# Mutations in a minibinder against a Streptomyces CopG domain protein

The target was a ribbon-helix-helix CopG domain-containing protein from Streptomyces, and the sequence used may represent a single domain of it.

Target sequence: MTAEFHMKLDEGMLGYFREIADEMAGRFGISRAEAVARVSERYGGTEISPYPDLMCHELPEFWAYGLYYYPDDAGRLPTGDADAGVDLARLRIRPRPPEDSPVWTLRGDLRGGGEA

Starting sequence of the 82-residue minibinder: MSKEELEEKREEFRDKIGGLIIRFAKKAGVDTSEMEKEFEETKDSEEMFQLVYNYLEIVKEEADERKKKRIEAFMEYVKQYM

Computed backbone of the complex, before any changes:
């Protein structure tokens, strides 16, 4: 059994990162396993402060957008706010973490689309 | 946290916390001109954290419920370094 995320997290930060993963899954139609993998790919090995880390000032969807999309030409990402001036249809999606990466810590969801 | 570590963290994040409260204020429809001037004039990082905390109390009152939760988390963060 591996930890859900590849960062050392107290109870408060674990809950916050779970909210980020849930936002990704709900907004982008990916499995929760993929969302968790994307979080760990980005933040693995990063020291996260005890709750509340400074990152907690953002709504969880703020981080979810950055974990899923590359920024646009102006370096902007959606904040979950329609007035951000960012066209979601034009954003490039970050590659799905490789299937053999250790960041895939949740079982079952790896096969959600009929993939191995 | 040692006194030296606390002051280093204050210096490291002082400009960041100033920018963040300004973003919260603008989204809540709160005028930022006075706080921006005060942040620019404040040199002591401990005073900066206190100033940001006081303005966050004001901005929180104007924010919607989702934003209130984020502002409260941010206030708790700022308080650690006051």
């Amino acid at each position: 059994m591996t930890a859900e995320f590849h960062m050392k997290l107290d109870e408060g930060m674990l809950g916050y990162f779970r909210e980020i993963a849930d936002e990704m899954a709900g907004r982008f139609g990916i499995s929760r396993a993929e969302a968790v993998a994307r979080v760990s790919e980005r933040y693995g090995g990063t020291e996260i402060s005890p709750y509340p880390d400074l990152m907690c000032h953002e709504l969880p969807e703020f981080w979810a957008y950055g974990l899923y999309y590359y920024p646009d030409d102006a370096g902007r990402l959606p904040t979950g706010d329609a007035d951000a001036g960012v066209d979601l249809a034009r954003l490039r999606i970050r590659p799905r973490p490789p299937e053999d990466s250790p960041v895939w810590t949740l079982r079952g969801d790896l096969r959600g689309g009929g993939e191995a | 946290m040692s006194k030296e570590e606390l002051e280093e963290k204050r210096e490291e994040f002082r400009d960041k916390i100033g920018g963040l409260i300004i973003r919260f204020a603008k989204k809540a429809g709160v005028d930022t001109s006075e706080m921006e001037k005060e942040f620019e004039e404040t040199k002591d990082s401990e005073e900066m954290f206190q100033l940001v905390y006081n303005y966050l109390e004001i901005v929180k009152e104007e924010a919607d419920e989702r934003k209130k939760k984020r502002i409260e988390a941010f206030m708790e963060y700022v308080k650690q370094y006051m």

The site centred on the target's stretch from Tyr51 to Glu61. Leu54, Cys56, His57, Pro60 and Glu61 lay in helices, and Tyr51, Pro52, Asp53, Glu58 and Leu59 in loops. Helical Tyr16 and Glu23 and the loop residue Asp81 completed a surface that mixed nonpolar and acidic side chains, which the binder faced with helices 1 and 4.

All structures and outcomes described here were computed from models of the interface, and none was measured. Each candidate carried one mutation and was compared with the current lead, the best design up to that point. Mutated positions always belong to the binder.

## Arg70→His

Histidine at position 70, in helix 4, was predicted to weaken binding. The original arginine hydrogen-bonded to the backbone of the target's Cys56 and lay against His57, Glu58 and Leu59. Histidine is shorter and mostly neutral, so it probably could not reproduce that arrangement, although the candidate was not modelled reliably enough to show its contacts.

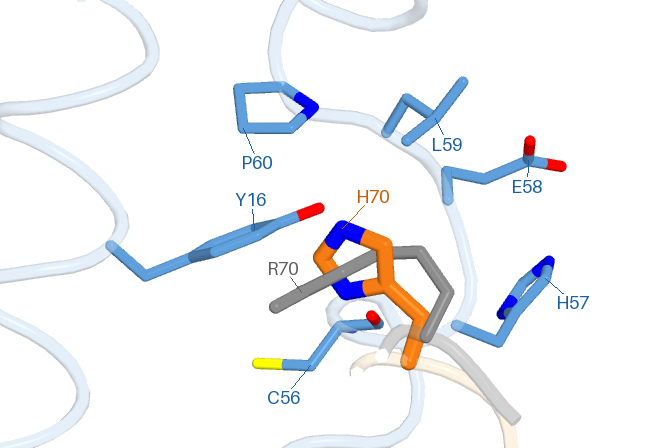
Arg70→His laid onto the earlier design's pose, with the old side chain in gray, the new one in orange and target residues, including Cys56, His57, Glu58 and Leu59, in blue. Here and below, any dashes link polar atoms that lie close in one sampled model; some don't hold up in repeat predictions, and the text doesn't count them.

## Lys27→Arg

Exchanging Lys27 of helix 1 for arginine left predicted binding essentially unchanged. Where the lysine had only grazed the target's Asp81, arginine rested against it and formed a salt bridge. A charge pair at the edge of an interface may gain little over contact with water, which could explain the lack of benefit. The starting design remained the current lead.

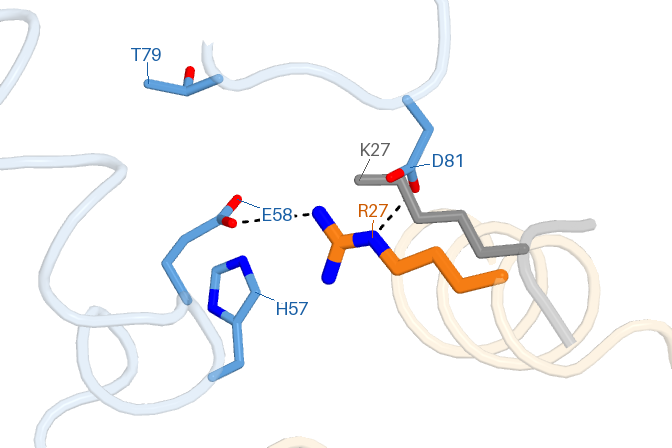
Lys27→Arg with the target's His57, Glu58, Thr79 and Asp81.

## Arg70→Gln

The candidate with glutamine at position 70 was predicted to bind much more weakly. No dependable pose emerged to show what became of the contacts with the target's Cys56 to Leu59. Glutamine can donate hydrogen bonds, but it lacks arginine's reach and charge, and both plausibly mattered on this acidic surface.

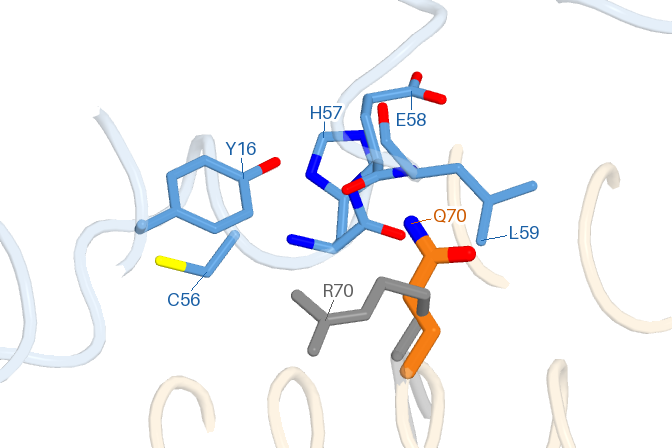
Arg70→Gln superimposed on the earlier pose, with the target's Tyr16 and Cys56 to Leu59.

## Tyr77→Met

Tyr77→Met, in helix 4, was predicted to be damaging. The tyrosine had leaned on the target's Leu54, whereas the placement of the methionine candidate was uncertain. A broad, rigid ring may cover that leucine better than a narrow, flexible chain. Tyrosine was retained.

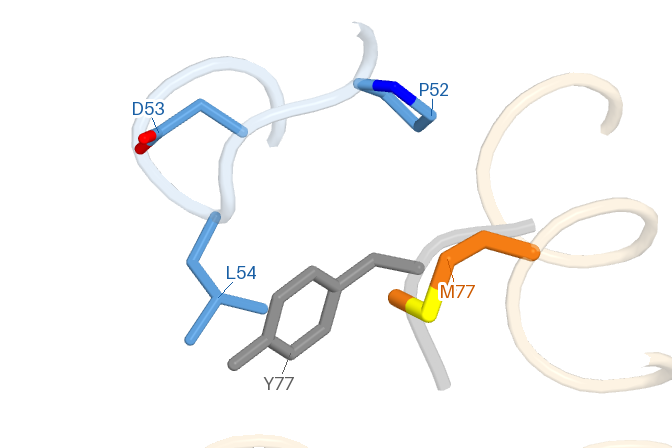
Tyr77→Met beside the target's Pro52, Asp53 and Leu54.

## Phe13→Leu

With leucine replacing Phe13 in helix 1, the binder was predicted to bind more tightly. Neither residue made a persistent contact with the target, so the contacts did not explain the gain. An indirect effect on the packing of the binder's own helices was one possibility. This candidate became the current lead.

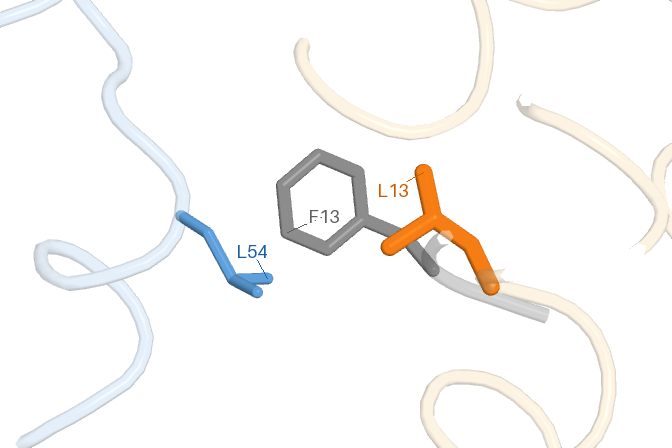
Phe13→Leu shown with the target's Leu54.

## Lys67→Asn

Asparagine at position 67, in helix 4, was predicted to weaken binding sharply. In the current lead, Lys67 lay along the target's Leu59 and formed a salt bridge with Asp81, a dual role suited to a hydrocarbon stem ending in a positive charge. The candidate could not be placed with confidence, but a short, neutral amide would be expected to serve neither purpose well.

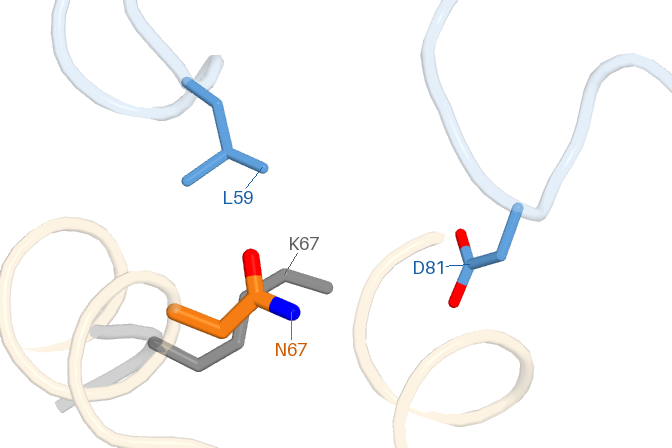
Lys67→Asn with the target's Leu59 and Asp81.

## Phe24→Ile

Phe24→Ile, in helix 1, was predicted to be advantageous. Phenylalanine had rested on the target's His57, which isoleucine only brushed, but packing was gained elsewhere, between binder Leu20 and target Leu54 and between binder Ala73 and target Cys56. Removing the bulky ring may have let both helices settle more closely onto the site. The mutation was carried forward, making Phe13→Leu + Phe24→Ile the current lead.

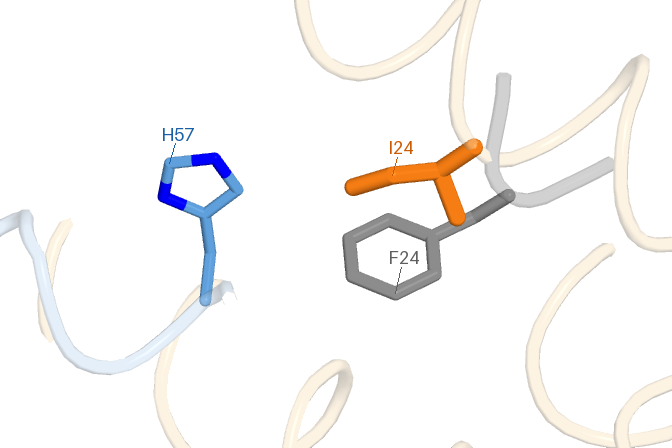
Phe24→Ile next to the target's His57.

## Lys67→His

Much weaker binding was predicted when histidine replaced Lys67. It kept the contact with the target's Leu59 but lost the salt bridge to Asp81. The binder's Arg70 also lost its packing against His57, Glu58 and Leu59, while binder Ala73 met the target's Tyr51 and Pro52, and binder Phe74 met Pro52.

This pattern suggested that helix 4 had shifted, and the new contacts evidently did not compensate. Together with the asparagine result, it implied that a long, positive side chain at position 67 helped to seat the helix.

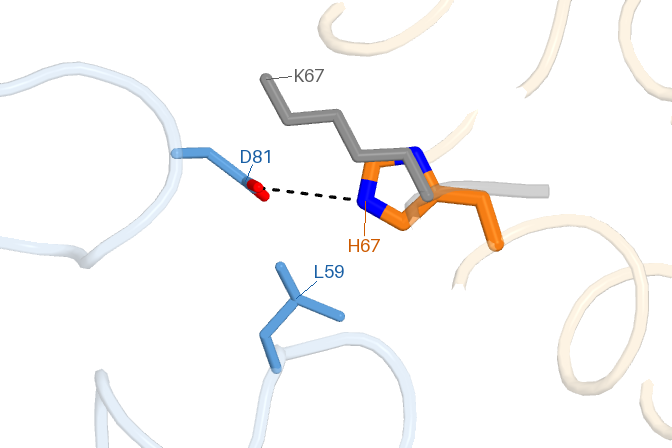
Lys67→His with the target's Leu59 and Asp81.

## Glu76→Val

Valine in place of Glu76, in helix 4, was predicted to be tolerated, with no clear gain. Both side chains touched the target's Pro52, so that contact apparently needed no charge. The binder's Ala73 lost its contact with the target's Cys56, perhaps offsetting any benefit from a more nonpolar partner for the proline. The current lead kept its glutamate.

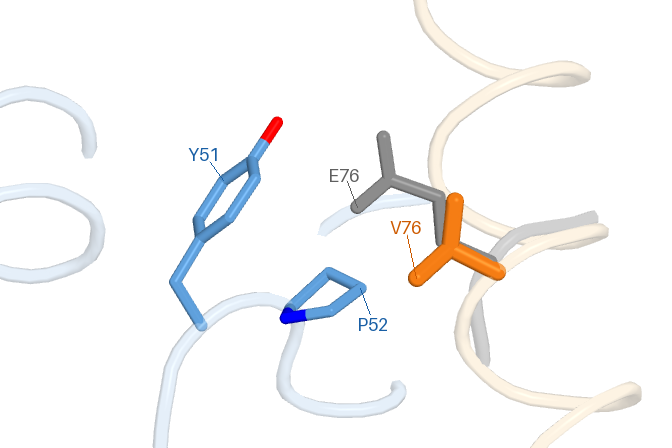
Glu76→Val beside the target's Tyr51 and Pro52.

## Phe74→Leu

The Phe74→Leu candidate was predicted to bind about as tightly as the current lead. From helix 4, phenylalanine spanned the target's Leu54 and His57, while leucine reached only His57. The lost contact seemed dispensable, possibly because other binder residues also covered Leu54. The mutation was not adopted.

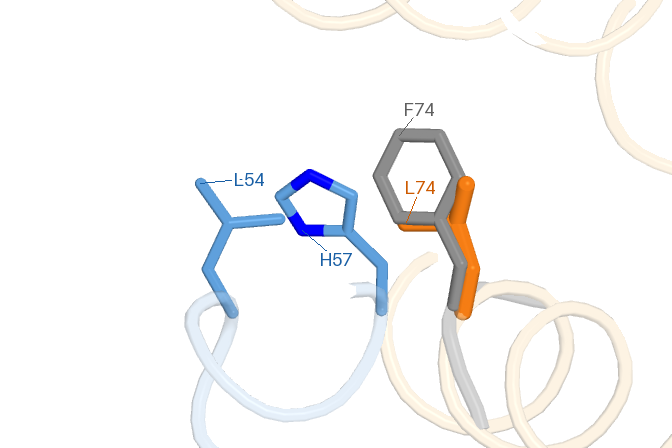
Phe74→Leu with the target's Leu54 and His57.

## Leu20→Met

Changing Leu20 of helix 1 to methionine was predicted to weaken binding. Both residues sat against the target's Leu54 and His57, so the contacts alone offered no explanation. Methionine's longer, more flexible chain may have filled the space less snugly than a branched one.

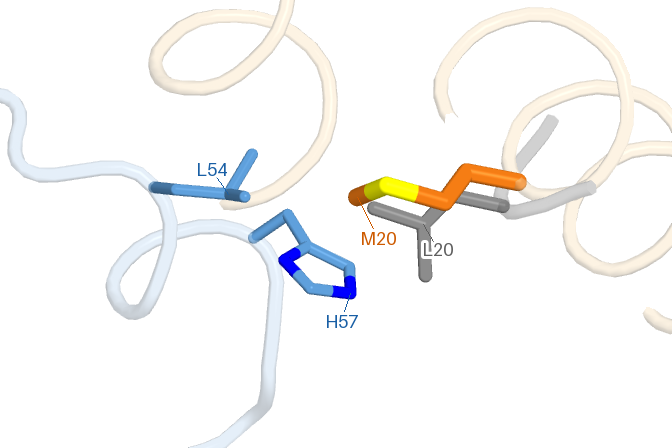
Leu20→Met with the target's Leu54 and His57.

## Arg70→Trp

Tryptophan at position 70 was predicted to be severely damaging. In the current lead, arginine touched the target's Tyr16 as well as His57, Glu58 and Leu59, and still hydrogen-bonded to the Cys56 backbone. Modelling gave no trustworthy arrangement for the candidate. A wide, rigid, uncharged indole was probably a poor fit for a space occupied by a slender cation.

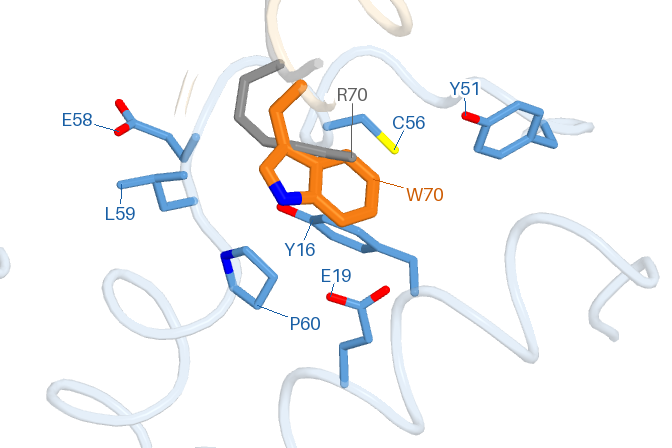
Arg70→Trp among target residues including Tyr16, Tyr51, Cys56, Glu58 and Leu59.

## Arg70→Lys

Lysine at position 70 was predicted to weaken binding greatly. It preserved the positive charge, yet the candidate's position on the target was left unresolved. Charge alone therefore appeared insufficient. Arginine's flat guanidinium group reaches further and can donate hydrogen bonds while packing against its neighbours, which may have suited the target's Cys56 backbone and the residues around it.

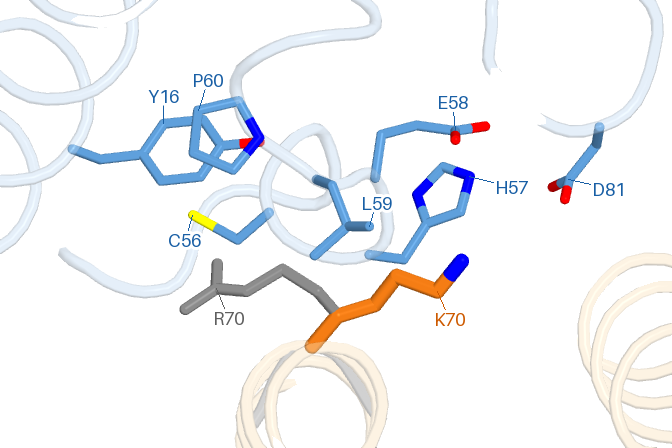
Arg70→Lys with the target's Tyr16, Cys56 to Pro60, and Asp81.

## Leu20→Phe

The candidate carrying Leu20→Phe was predicted to bind far more weakly. Leucine had fitted against the target's Leu54 and His57, but no convincing complex was obtained with phenylalanine. As both residues are hydrophobic, the likelier difficulty was size or shape, with the ring crowding helix 1 away from the site.

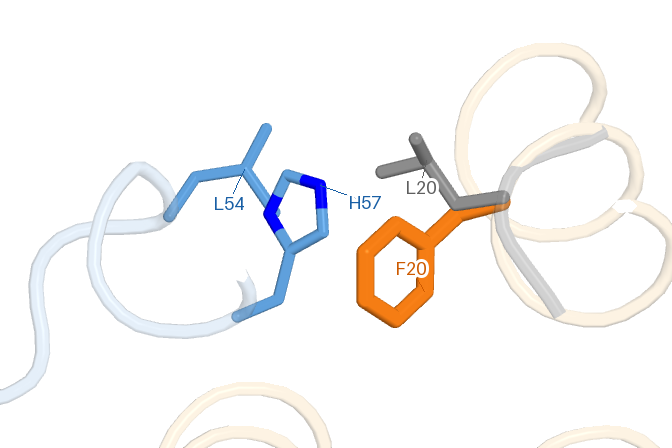
Leu20→Phe overlaid on the earlier design's pose, with the target's Leu54 and His57.

## Lys27→Arg in the Phe13→Leu + Phe24→Ile background

In this background, Lys27→Arg again made no appreciable difference to predicted binding. The lysine already formed a salt bridge with the target's Asp81, and arginine paired with both Asp81 and Glu58. As before, added charge pairing from this position brought no evident return, and lysine stayed.

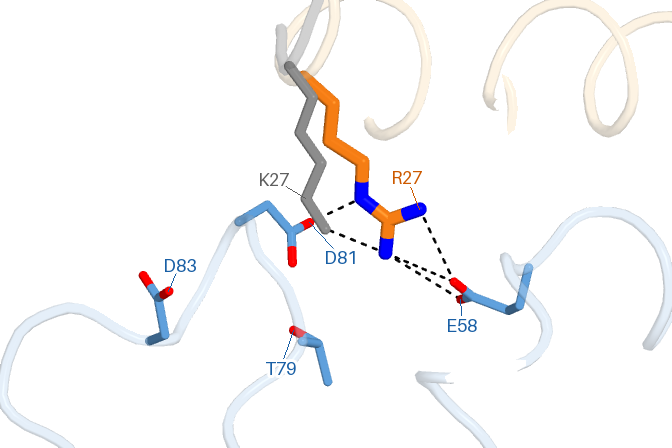
Lys27→Arg with the target's Glu58, Thr79, Asp81 and Asp83.

## Arg70→Gly

Arg70→Gly was predicted to be highly damaging. Glycine made only glancing contact with the target's Cys56 and His57, and both the backbone hydrogen bond and the packing against Tyr16, Glu58 and Leu59 disappeared. The binder's Arg66 gained a salt bridge to the target's Asp81, but this apparently could not make up for the gap in the middle of the interface.

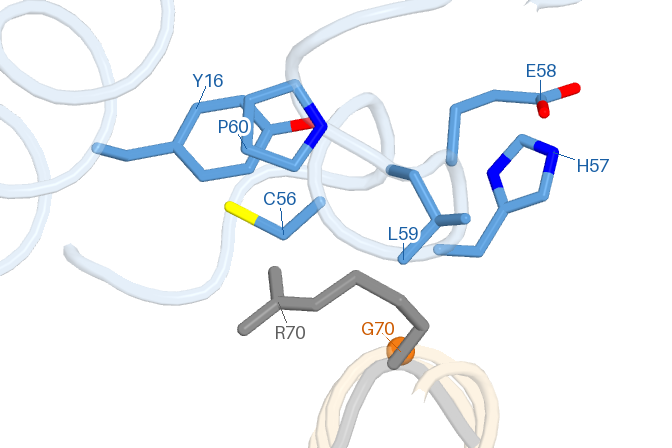
Arg70→Gly with the target's Tyr16 and Cys56 to Pro60.

## Leu20→Ile

Isoleucine at position 20 was predicted to strengthen binding. Its target partners were still Leu54 and His57, so no new contact accounted for the improvement. Isoleucine matches leucine in size but branches closer to the backbone. Given the losses with methionine and phenylalanine, the position seemed to prefer a compact, branched side chain, with isoleucine perhaps the closer fit. The mutation joined the current lead.

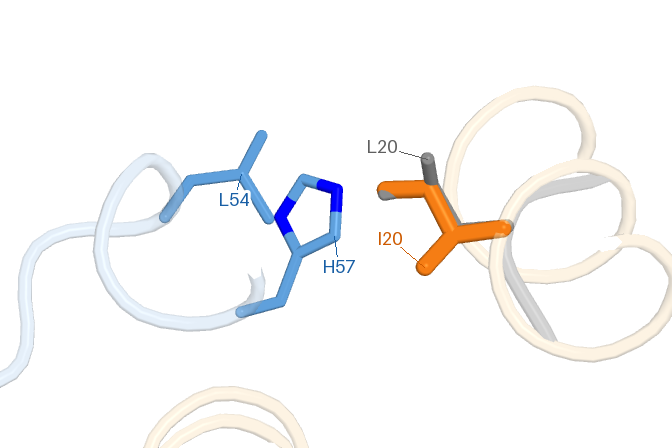
Leu20→Ile with the target's Leu54 and His57.

## Lys27→His

Histidine at position 27 was predicted to be tolerated, without advantage. Lysine in the current lead scarcely reached the target's Asp81, whereas histidine lay against it and made a hydrogen bond. As with arginine, closer contact here seemed to contribute little, and the mutation was not kept.

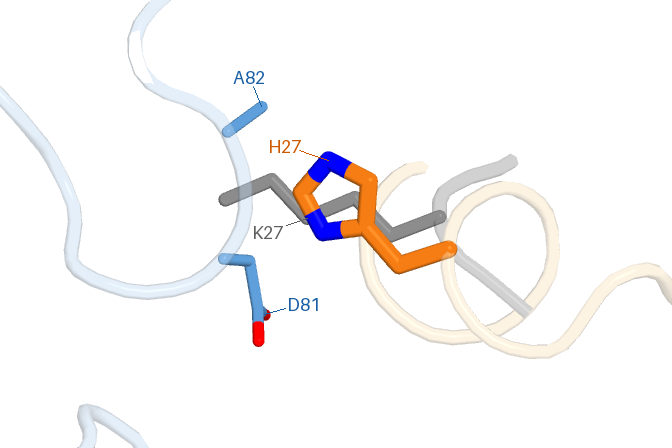
Lys27→His beside the target's Asp81 and Ala82.

## Phe13→Leu + Leu20→Ile + Phe24→Ile

The best design overall combined Phe13→Leu + Leu20→Ile + Phe24→Ile, all in helix 1, and was predicted to bind far more tightly than the starting design.

Final sequence: MSKEELEEKREELRDKIGGIIIRIAKKAGVDTSEMEKEFEETKDSEEMFQLVYNYLEIVKEEADERKKKRIEAFMEYVKQYM

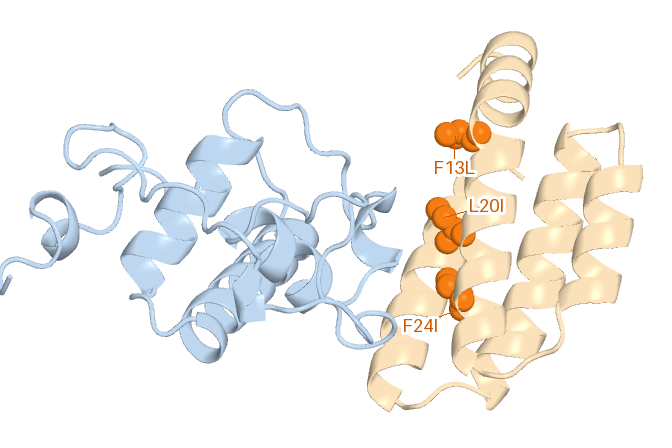
The whole final complex, with the target in pale blue, the binder in pale orange and the side chains changed by Phe13→Leu + Leu20→Ile + Phe24→Ile as orange spheres.

Its interface was modelled with confidence. The binder's Lys16, Ile20, Phe74 and Tyr77 gathered around the target's Leu54, with Ile20 and Phe74 also meeting His57, and binder Glu76 rested on target Pro52. The binder's Arg66, Lys67 and Arg70 all lay against the target's Leu59. Arg66 formed salt bridges with the target's Glu23 and Glu61, Lys67 paired with Asp81, and Arg70 hydrogen-bonded to the Cys56 backbone amid Tyr16, His57 and Glu58. Lys16 and Arg66 were never varied, so their importance remained untested.

## What the predictions favored against this target

On helix 4 of the binder, the predictions favored long, basic side chains that combined packing with a polar bond. Arginine at position 70 outperformed every replacement, including lysine, and lysine at position 67 was strongly preferred to asparagine or histidine. Tyrosine served better than methionine at position 77, while position 74 accepted leucine and position 76 accepted valine.

On helix 1, they favored compact, branched hydrophobic residues: isoleucine at position 20 against the target's Leu54 and His57, isoleucine at position 24, and leucine at position 13, which made no steady target contact. Extra polar bonds from position 27 offered no predicted gain. The choices to avoid, by these predictions, were phenylalanine at positions 13, 20 and 24, methionine at positions 20 and 77, and the loss of either Lys67 or Arg70.